# Side-chain swaps in a minibinder for archaeal peptidyl-tRNA hydrolase

The surface this binder covers on an archaeal peptidyl-tRNA hydrolase has three main parts: a largely nonpolar helix face, a strand with the loop leading into it, and the C-terminal tail. The 63-residue minibinder lays its first helix against the target helix and runs its N-terminal loop along the strand.

Target sequence: MSPNGRNRLTFAYKQVMVARVDLGMSSGKLAVQVAHAALAAAEMARTERPEWFEKWIEERQKKVVVEVSSEKELKSLENMAKELNIPHKLVEDAGLTELTPGTPTVLGVGPAPNDEIDKITGDLPLLED

Starting binder sequence: SRFKAGEFVFPFIDNEEALVAALLAAMNSPKSKELAIKLFESVAKNYPEYKEFSEEMIAEIRQ

The predicted pose of the binder on its target:
């Protein structure tokens, strides 16, 4: 119960990357886009919400990748993050793929408290390869 | 294991190549795992500060 529960891997904070799966990117190219989003969003959080960033670091930096199937969905989630004042960064392809440069590919959100970030991404399916 | 489909836990990585390798491992398919191993081998060779981490990740992927 209490003591064992405190020592297990439990997380109050996470970072969520929202990846478009409708673009036909290979796993390698998608992983690069997700990595860009993770690093960029973490830097935004370090600047905007240092208390959340520090707690996430202390908890071993849980990361989650979820999927959407359109640019419209991705942009809607970006707007929700703005409205909720949750640090985030939208990544666009800069020529690493067959896509038109400037195509939005991944939204990095957080790190943030689970209950805050779940308002944006909690219903999205985990990325499956 | 730090790797579960779409979820992963590891220390903050400020090296893009190492992070890409960890993400490929987290995608958890045979192709992604093979790519992850090759990339961790490169990271271990090129970035001494990530050598031990990379070797641990390779061992975990192969389990």
């Amino acid at each position: 119960m209490s003591p064992n529960g405190r020592n297990r891997l439990t997380f109050a904070y996470k970072q969520v990357m929202v990846a478009r799966v409708d673009l036909g990117m290979s796993s390698g190219k998608l992983a690069v886009q997700v990595a860009h989003a993770a690093l960029a969003a973490a830097e935004m959080a370090r600047t905007e919400r240092p208390e959340w960033f520090e707690k996430w670091i202390e908890e071993r930096q849980k990361k989650v990748v979820v999927e959407v199937s359109s640019e419209k969905e991705l942009k809607s989630l970006e707007n929700m993050a703005k409205e909720l004042n949750i640090p985030h960064k939208l990544v666009e392809d800069a020529g690493l793929t067959e896509l038109t440069p400037g195509t939005p590919t991944v939204l990095g959100v957080g790190p943030a408290p689970n209950d805050e970030i779940d308002k944006i991404t909690g219903d999205l399916p985990l990325l499956e390869d | 294991s730090r790797f579960k489909a779409g979820e992963f836990v590891f220390p903050f990585i400020d090296n893009e190549e190492a992070l890409v390798a960890a993400l490929l491992a987290a995608m958890n398919s045979p192709k992604s795992k093979e790519l992850a191993i090759k990339l961790f081998e490169s990271v271990a060779k090129n970035y001494p500060e990530y050598k031990e981490f990379s070797e641990e990740m390779i061992a975990e992927i192969r389990q």

In the starting design, binder Gly6 and Phe8 make backbone hydrogen bonds to target Val65 and Lys63. Binder Glu16, Leu19, Val20, Leu23, Leu24 and Met27 line the target helix, while binder Ser29 and Ser32 meet target Asp129 at the end of the tail.

All structures and effects on binding described here come from computation, not experiment. Each variant makes one swap in the best design so far and is compared with it.

## Valine 20 to leucine

With leucine at binder position 20, the variant ranks worse. The original valine rests against target Val32, whereas the leucine variant cannot be placed reliably on the target. One possible reason is that the space between the helices is too shallow for a longer side chain.

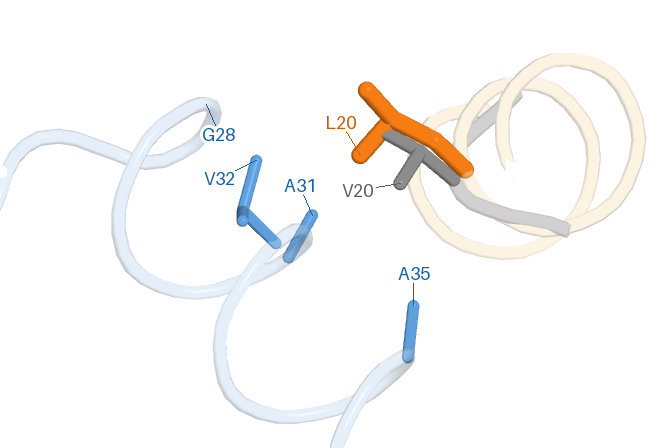
Valine 20 to leucine, with the old side chain in gray, the new one in orange, and target Gly28, Ala31, Val32 and Ala35 in blue. Each close-up shows one of several predicted models, with close polar atoms joined by dashes; the text goes by what most predictions agree on, which may be fewer bonds.

## Leucine 19 to phenylalanine

The phenylalanine 19 variant is predicted to bind worse. Binder Leu19 lies against target Ala35 and Leu39, and the swap leaves the binder's placement uncertain. Both side chains are nonpolar, so the ring's size or rigidity is the likelier problem.

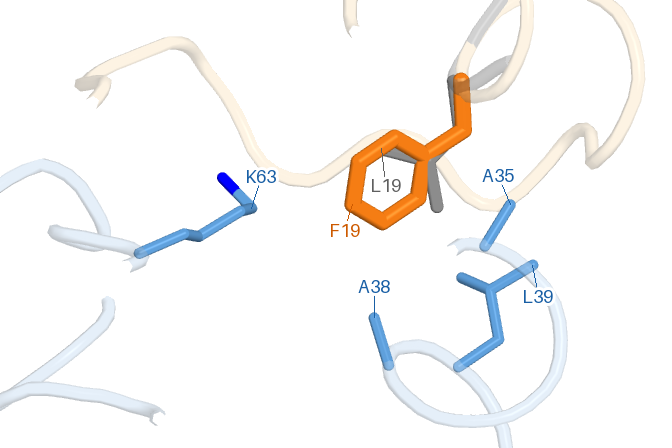
Leucine 19 to phenylalanine, beside target Ala35, Ala38, Leu39 and Lys63.

## Phenylalanine 10 to tryptophan

Tryptophan at position 10 ranks about the same and is not kept. In the binder's loop, phenylalanine only grazes target Arg60, Gln61 and Lys63, and the larger ring merely brushes the first two. Binder Glu7 also loses contact with target Leu126, at no evident cost.

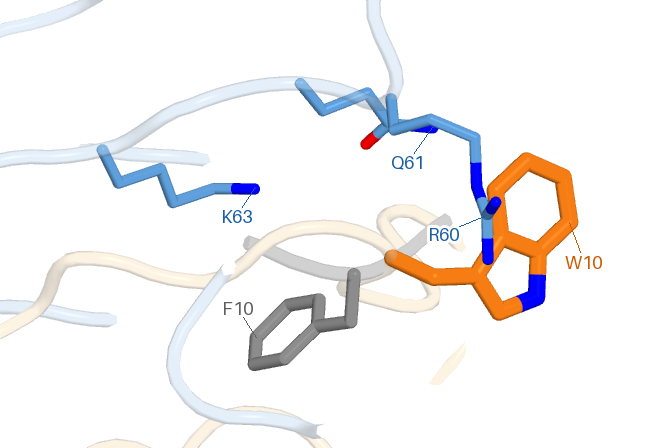
Phenylalanine 10 to tryptophan, near target Arg60, Gln61 and Lys63.

## Phenylalanine 10 to asparagine

Swapping in asparagine leaves the ranking essentially unchanged, so phenylalanine stays. The ring's glancing contacts give way to a hydrogen bond between the backbones of binder Asn10 and target Arg60. An aromatic side chain appears dispensable beside this polar loop.

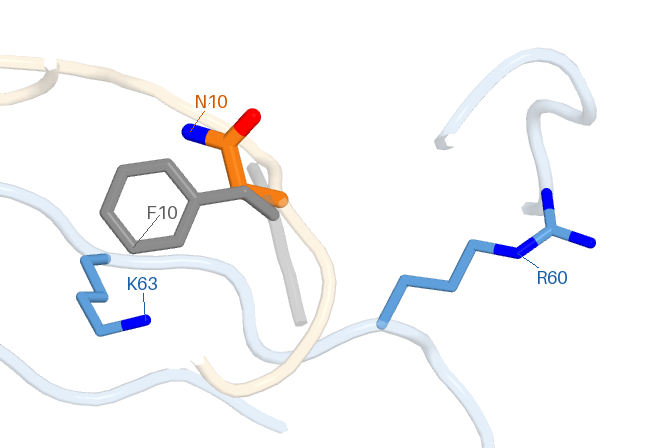
Phenylalanine 10 to asparagine, with target Arg60 and Lys63.

## Leucine 23 to arginine

Arginine at position 23 ranks far worse. Binder Leu23 sits on target Val34 and Ala35, and no dependable complex emerges for the variant. This nonpolar patch probably cannot compensate a long, charged side chain for the water it must shed.

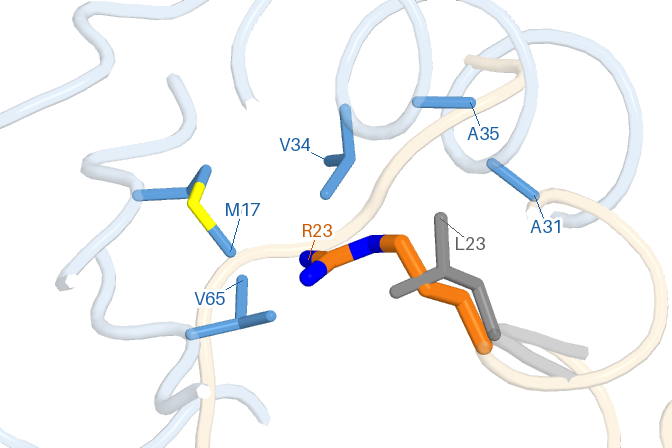
Leucine 23 to arginine, superimposed on the earlier design's pose, with target Met17, Ala31, Val34, Ala35 and Val65.

## Phenylalanine 10 to glycine

With glycine at position 10, the variant is predicted to bind better and becomes the best design so far. Where the ring only skimmed the target, binder Gly10 forms a backbone hydrogen bond to target Arg60. Asparagine makes that bond without a gain, so the bond alone is an insufficient explanation. Glycine's wider range of backbone angles may let the loop form it with less strain.

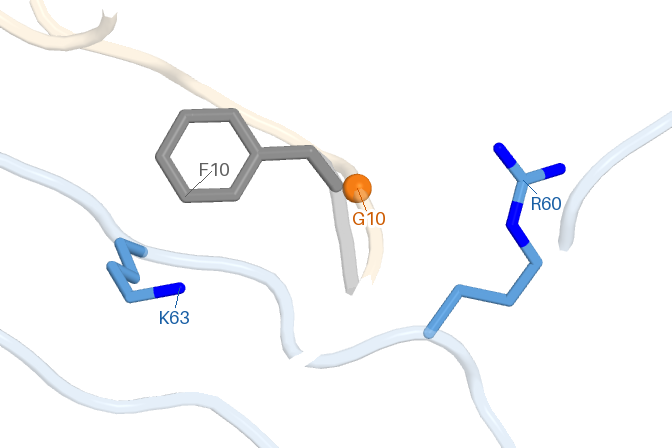
Phenylalanine 10 to glycine, with target Arg60 and Lys63.

## Leucine 19 to phenylalanine, alongside Gly10

Repeated in the Gly10 design, the phenylalanine swap again ranks worse. Here binder Leu19 touches target Ala35, Leu39 and Lys63. The ring gains target Val34 and Ala38 but gives up Leu39, and binder Met27 loses target Ala31. The added bulk may shift the helix, disturbing contacts two turns away.

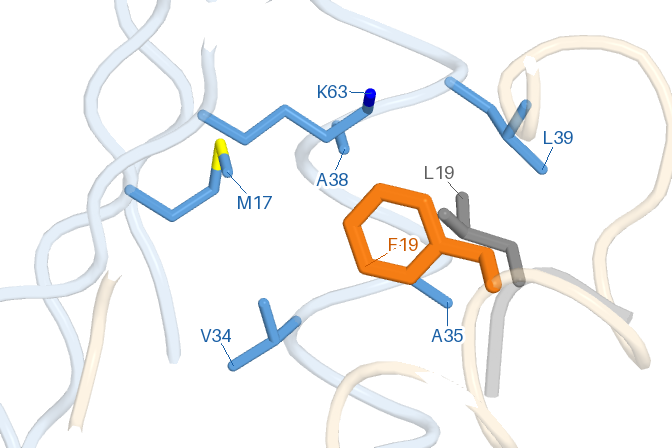
Leucine 19 to phenylalanine, among target Val34, Ala35, Ala38, Leu39 and Lys63.

## Serine 32 to tyrosine

The tyrosine 32 variant is predicted to bind far worse. Ser32, in the binder's second helix, hydrogen-bonds to target Asp129; with tyrosine, the modelled complex is unreliable. Tyrosine also has a hydroxyl, but its ring probably holds that group too far out to substitute.

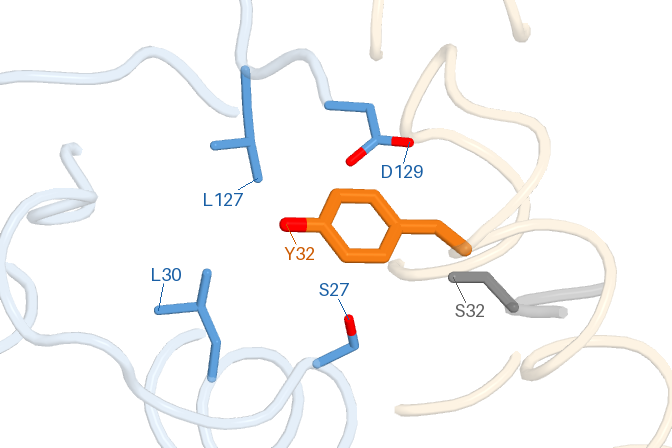
Serine 32 to tyrosine, near target Ser27, Leu30, Leu127 and Asp129.

## Asparagine 28 to leucine

Leucine in place of binder Asn28 ranks far worse. The asparagine has no consistent target contact and the variant has no trustworthy placement, so contacts do not explain the result. Asparagine often suits tight turns and may help shape the link between the binder's first two helices.

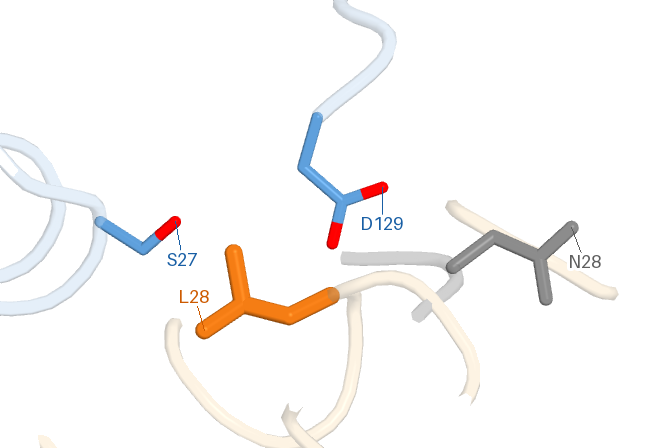
Asparagine 28 to leucine, superimposed on the earlier design's pose, with target Ser27 and Asp129.

## Leucine 24 to asparagine

A binder with asparagine at position 24 is predicted to bind far worse. Its original leucine covers target Ser27 and Ala31, and the swap leaves no convincing bound arrangement. A short polar amide is presumably a poor replacement for that nonpolar cover.

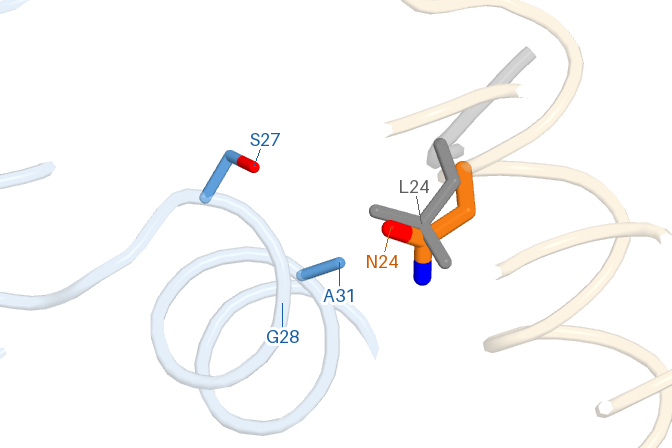
Leucine 24 to asparagine, opposite target Ser27, Gly28 and Ala31.

## Leucine 24 to lysine

Lysine at the same position ranks worse than leucine. It keeps target Ala31 and exchanges Ser27 for Gly28. Elsewhere, binder Ile13 gains contact with target Trp56 and a backbone hydrogen bond to Gln61, while binder Arg2 approaches the like-charged target Arg6. Lysine's hydrocarbon stem may partly imitate leucine, which would explain a smaller penalty than asparagine's.

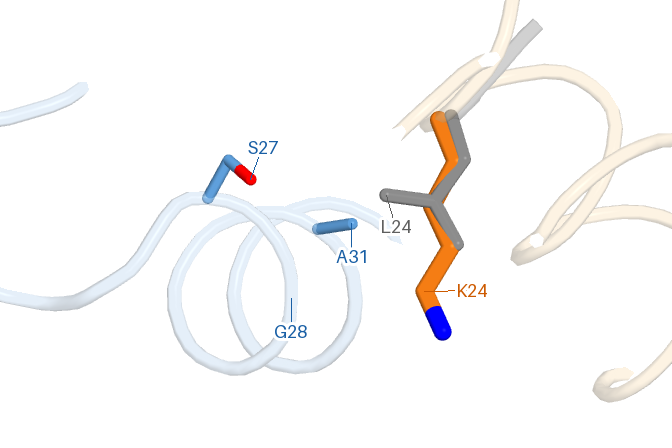
Leucine 24 to lysine, opposite target Ser27, Gly28 and Ala31.

## Glutamate 16 to tryptophan

The swap to tryptophan 16 is predicted to make the design bind worse. Binder Glu16 hydrogen-bonds to target His36 and leans on Leu39. Tryptophan spreads over target Val32, Ala35, His36 and Leu39 but loses the bond, suggesting that the polar pairing is worth more than the extra coverage.

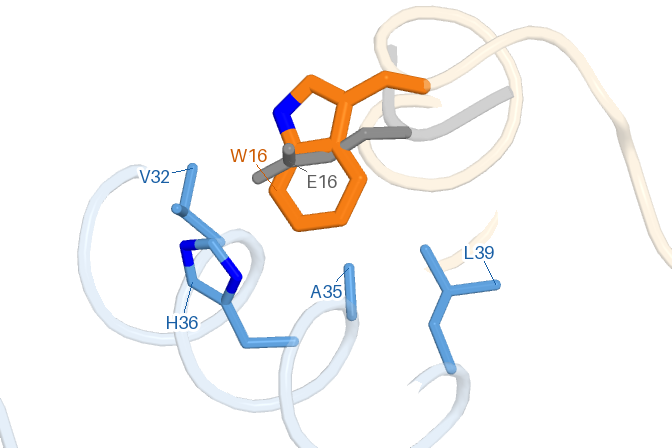
Glutamate 16 to tryptophan, against target Val32, Ala35, His36 and Leu39.

## Serine 29 to valine

Valine at position 29 ranks far worse. Binder Ser29 nestles against target Asp129 and hydrogen-bonds to it, whereas valine, lacking a hydroxyl, makes no lasting target contact. Binder Met27 also loses target Ala31 and Asp129. This end of the interface seems to loosen, outweighing any relief as binder Arg2 moves away from target Arg60.

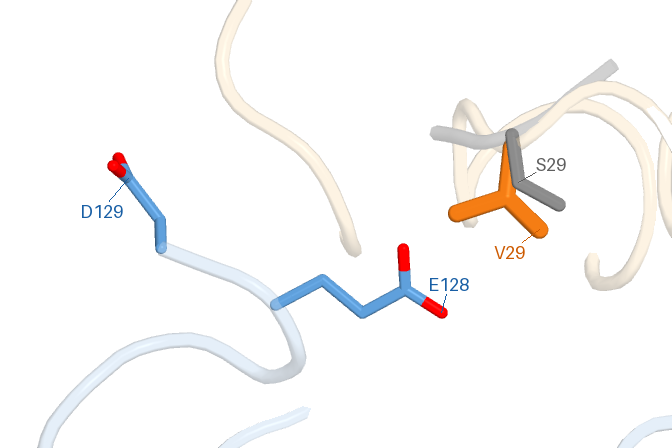
Serine 29 to valine, beside target Glu128 and Asp129.

## Valine 20 to tyrosine

With tyrosine at position 20, the variant is predicted to bind far worse. Binder Val20 contacts target Ala31 and Val32 in the best design so far, but the variant's position on the target is unresolved. Together with the leucine result, this suggests a tight site where the penalty grows with size.

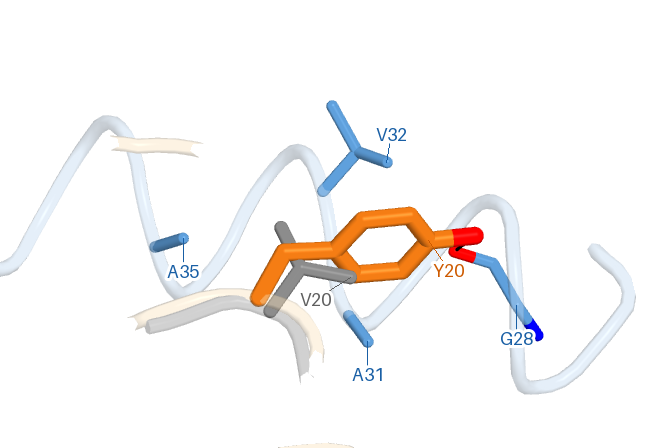
Valine 20 to tyrosine, facing target Gly28, Ala31, Val32 and Ala35.

## Phenylalanine 8 to asparagine

Replacing binder Phe8 with asparagine gives a variant that ranks far worse. Phe8 pairs its backbone with that of target Lys63, and the variant yields no reliable complex. Asparagine could in principle make the same bond, so the ring may help hold the loop in position.

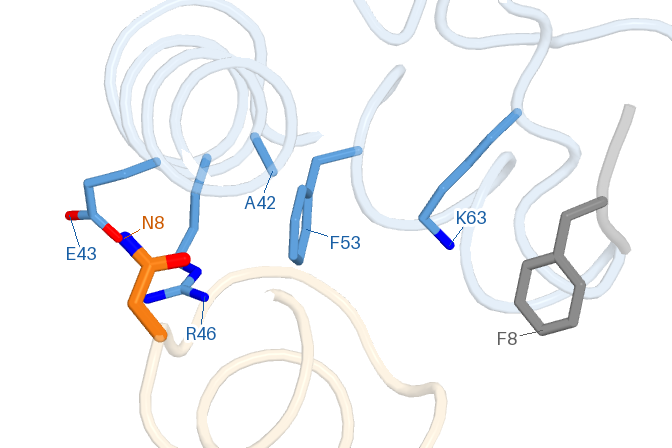
Phenylalanine 8 to asparagine, superimposed on the earlier design's pose, with target Ala42, Glu43, Arg46, Phe53 and Lys63.

## Proline 11 to alanine

Alanine at position 11 ranks about level with proline and is not adopted. Binder Pro11 lightly touches target Gln61, and alanine is similarly peripheral beside target Arg60 and Gln61. Although binder Met27 loses its packing against target Asp129, proline's rigidity appears to matter little.

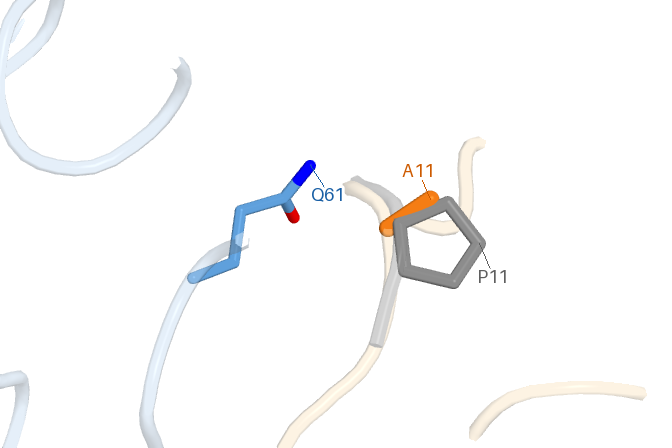
Proline 11 to alanine, next to target Gln61.

## Leucine 23 to valine

The valine 23 variant is predicted to bind far better and becomes the best design so far. Leucine contacts target Val34 and Ala35; valine contacts Ala31 and Val34. Binder Ile13 now reaches target Phe53, and binder Met27 gains a hydrogen bond between its backbone and that of target Asp129. A shorter side chain that stays nonpolar, unlike arginine, plausibly lets the helices settle together and improves the fit on both sides.

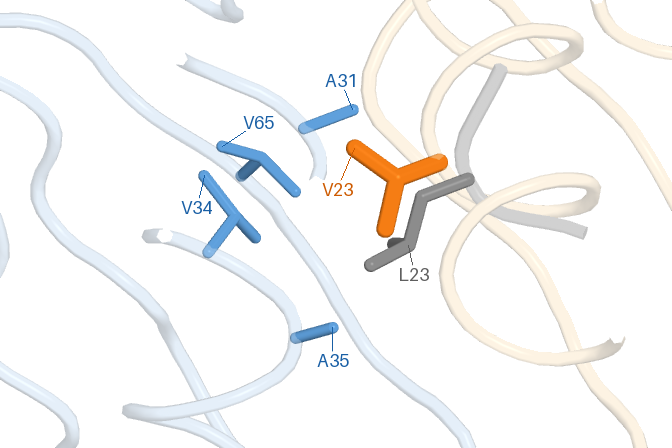
Leucine 23 to valine, among target Ala31, Val34, Ala35 and Val65.

## Phenylalanine 12 to valine

Valine at position 12 makes little difference to the ranking, and phenylalanine stays. Either residue has only marginal contact with target Gln61 and Lys63. Neighboring binder Ile13 trades target Phe53 for Ala38 and Ala42 and adds a backbone hydrogen bond to Gln61, changes that may roughly cancel.

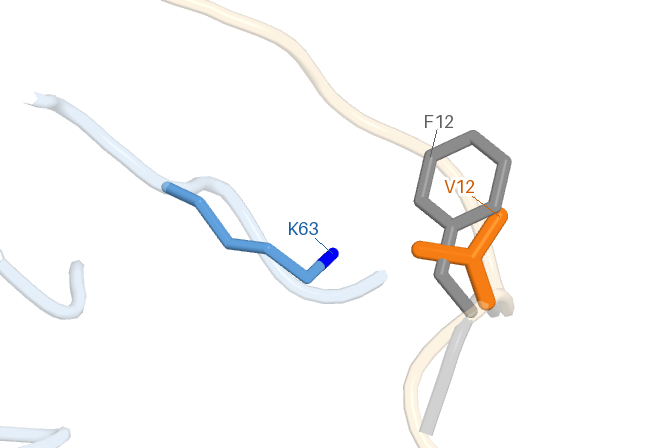
Phenylalanine 12 to valine, near target Lys63.

## The design with phenylalanine 10 to glycine and leucine 23 to valine

The best design overall carries these two swaps. It ranks far better than the start, and its interface is predicted with confidence.

Final binder sequence: SRFKAGEFVGPFIDNEEALVAAVLAAMNSPKSKELAIKLFESVAKNYPEYKEFSEEMIAEIRQ

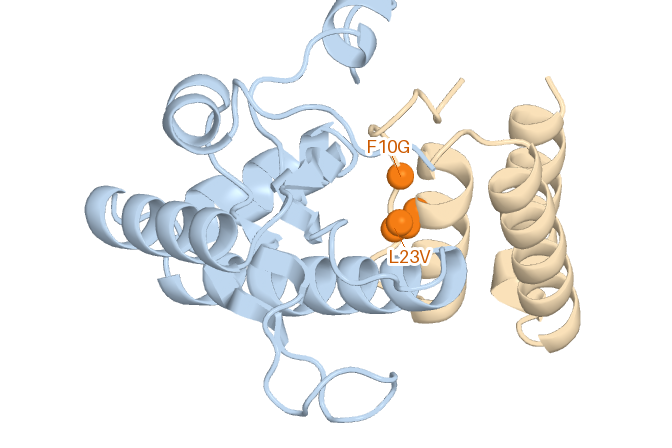
The whole final complex, with the target pale blue, the binder pale orange, and the side chains that differ from the start as orange spheres.

## What this target wants from a binder

Against the target helix, the predictions favor compact aliphatic side chains: valine at binder positions 20 and 23, flanked by leucine at 19 and 24, with Met27 reaching toward the tail. At either end they favor polar partners, with binder Glu16 facing target His36 and binder Ser29 facing target Asp129. Binder Asn28 and Ser32 are also worth keeping, although neither is a steady contact in the final model.

Along the target strand and its preceding loop, the favored arrangement pairs the backbones of binder Gly6, Phe8 and Gly10 with target Val65, Lys63 and Arg60, while binder Val9 and Ile13 add packing. Position 8 prefers phenylalanine to asparagine, glycine ranks best of the residues tried at 10, and positions 11 and 12 tolerate the smaller residues tested.

The predictions argue against extra bulk at binder positions 16, 19, 20 and 32, charge at 23, polar or charged residues at 24, and loss of the hydroxyl at 29.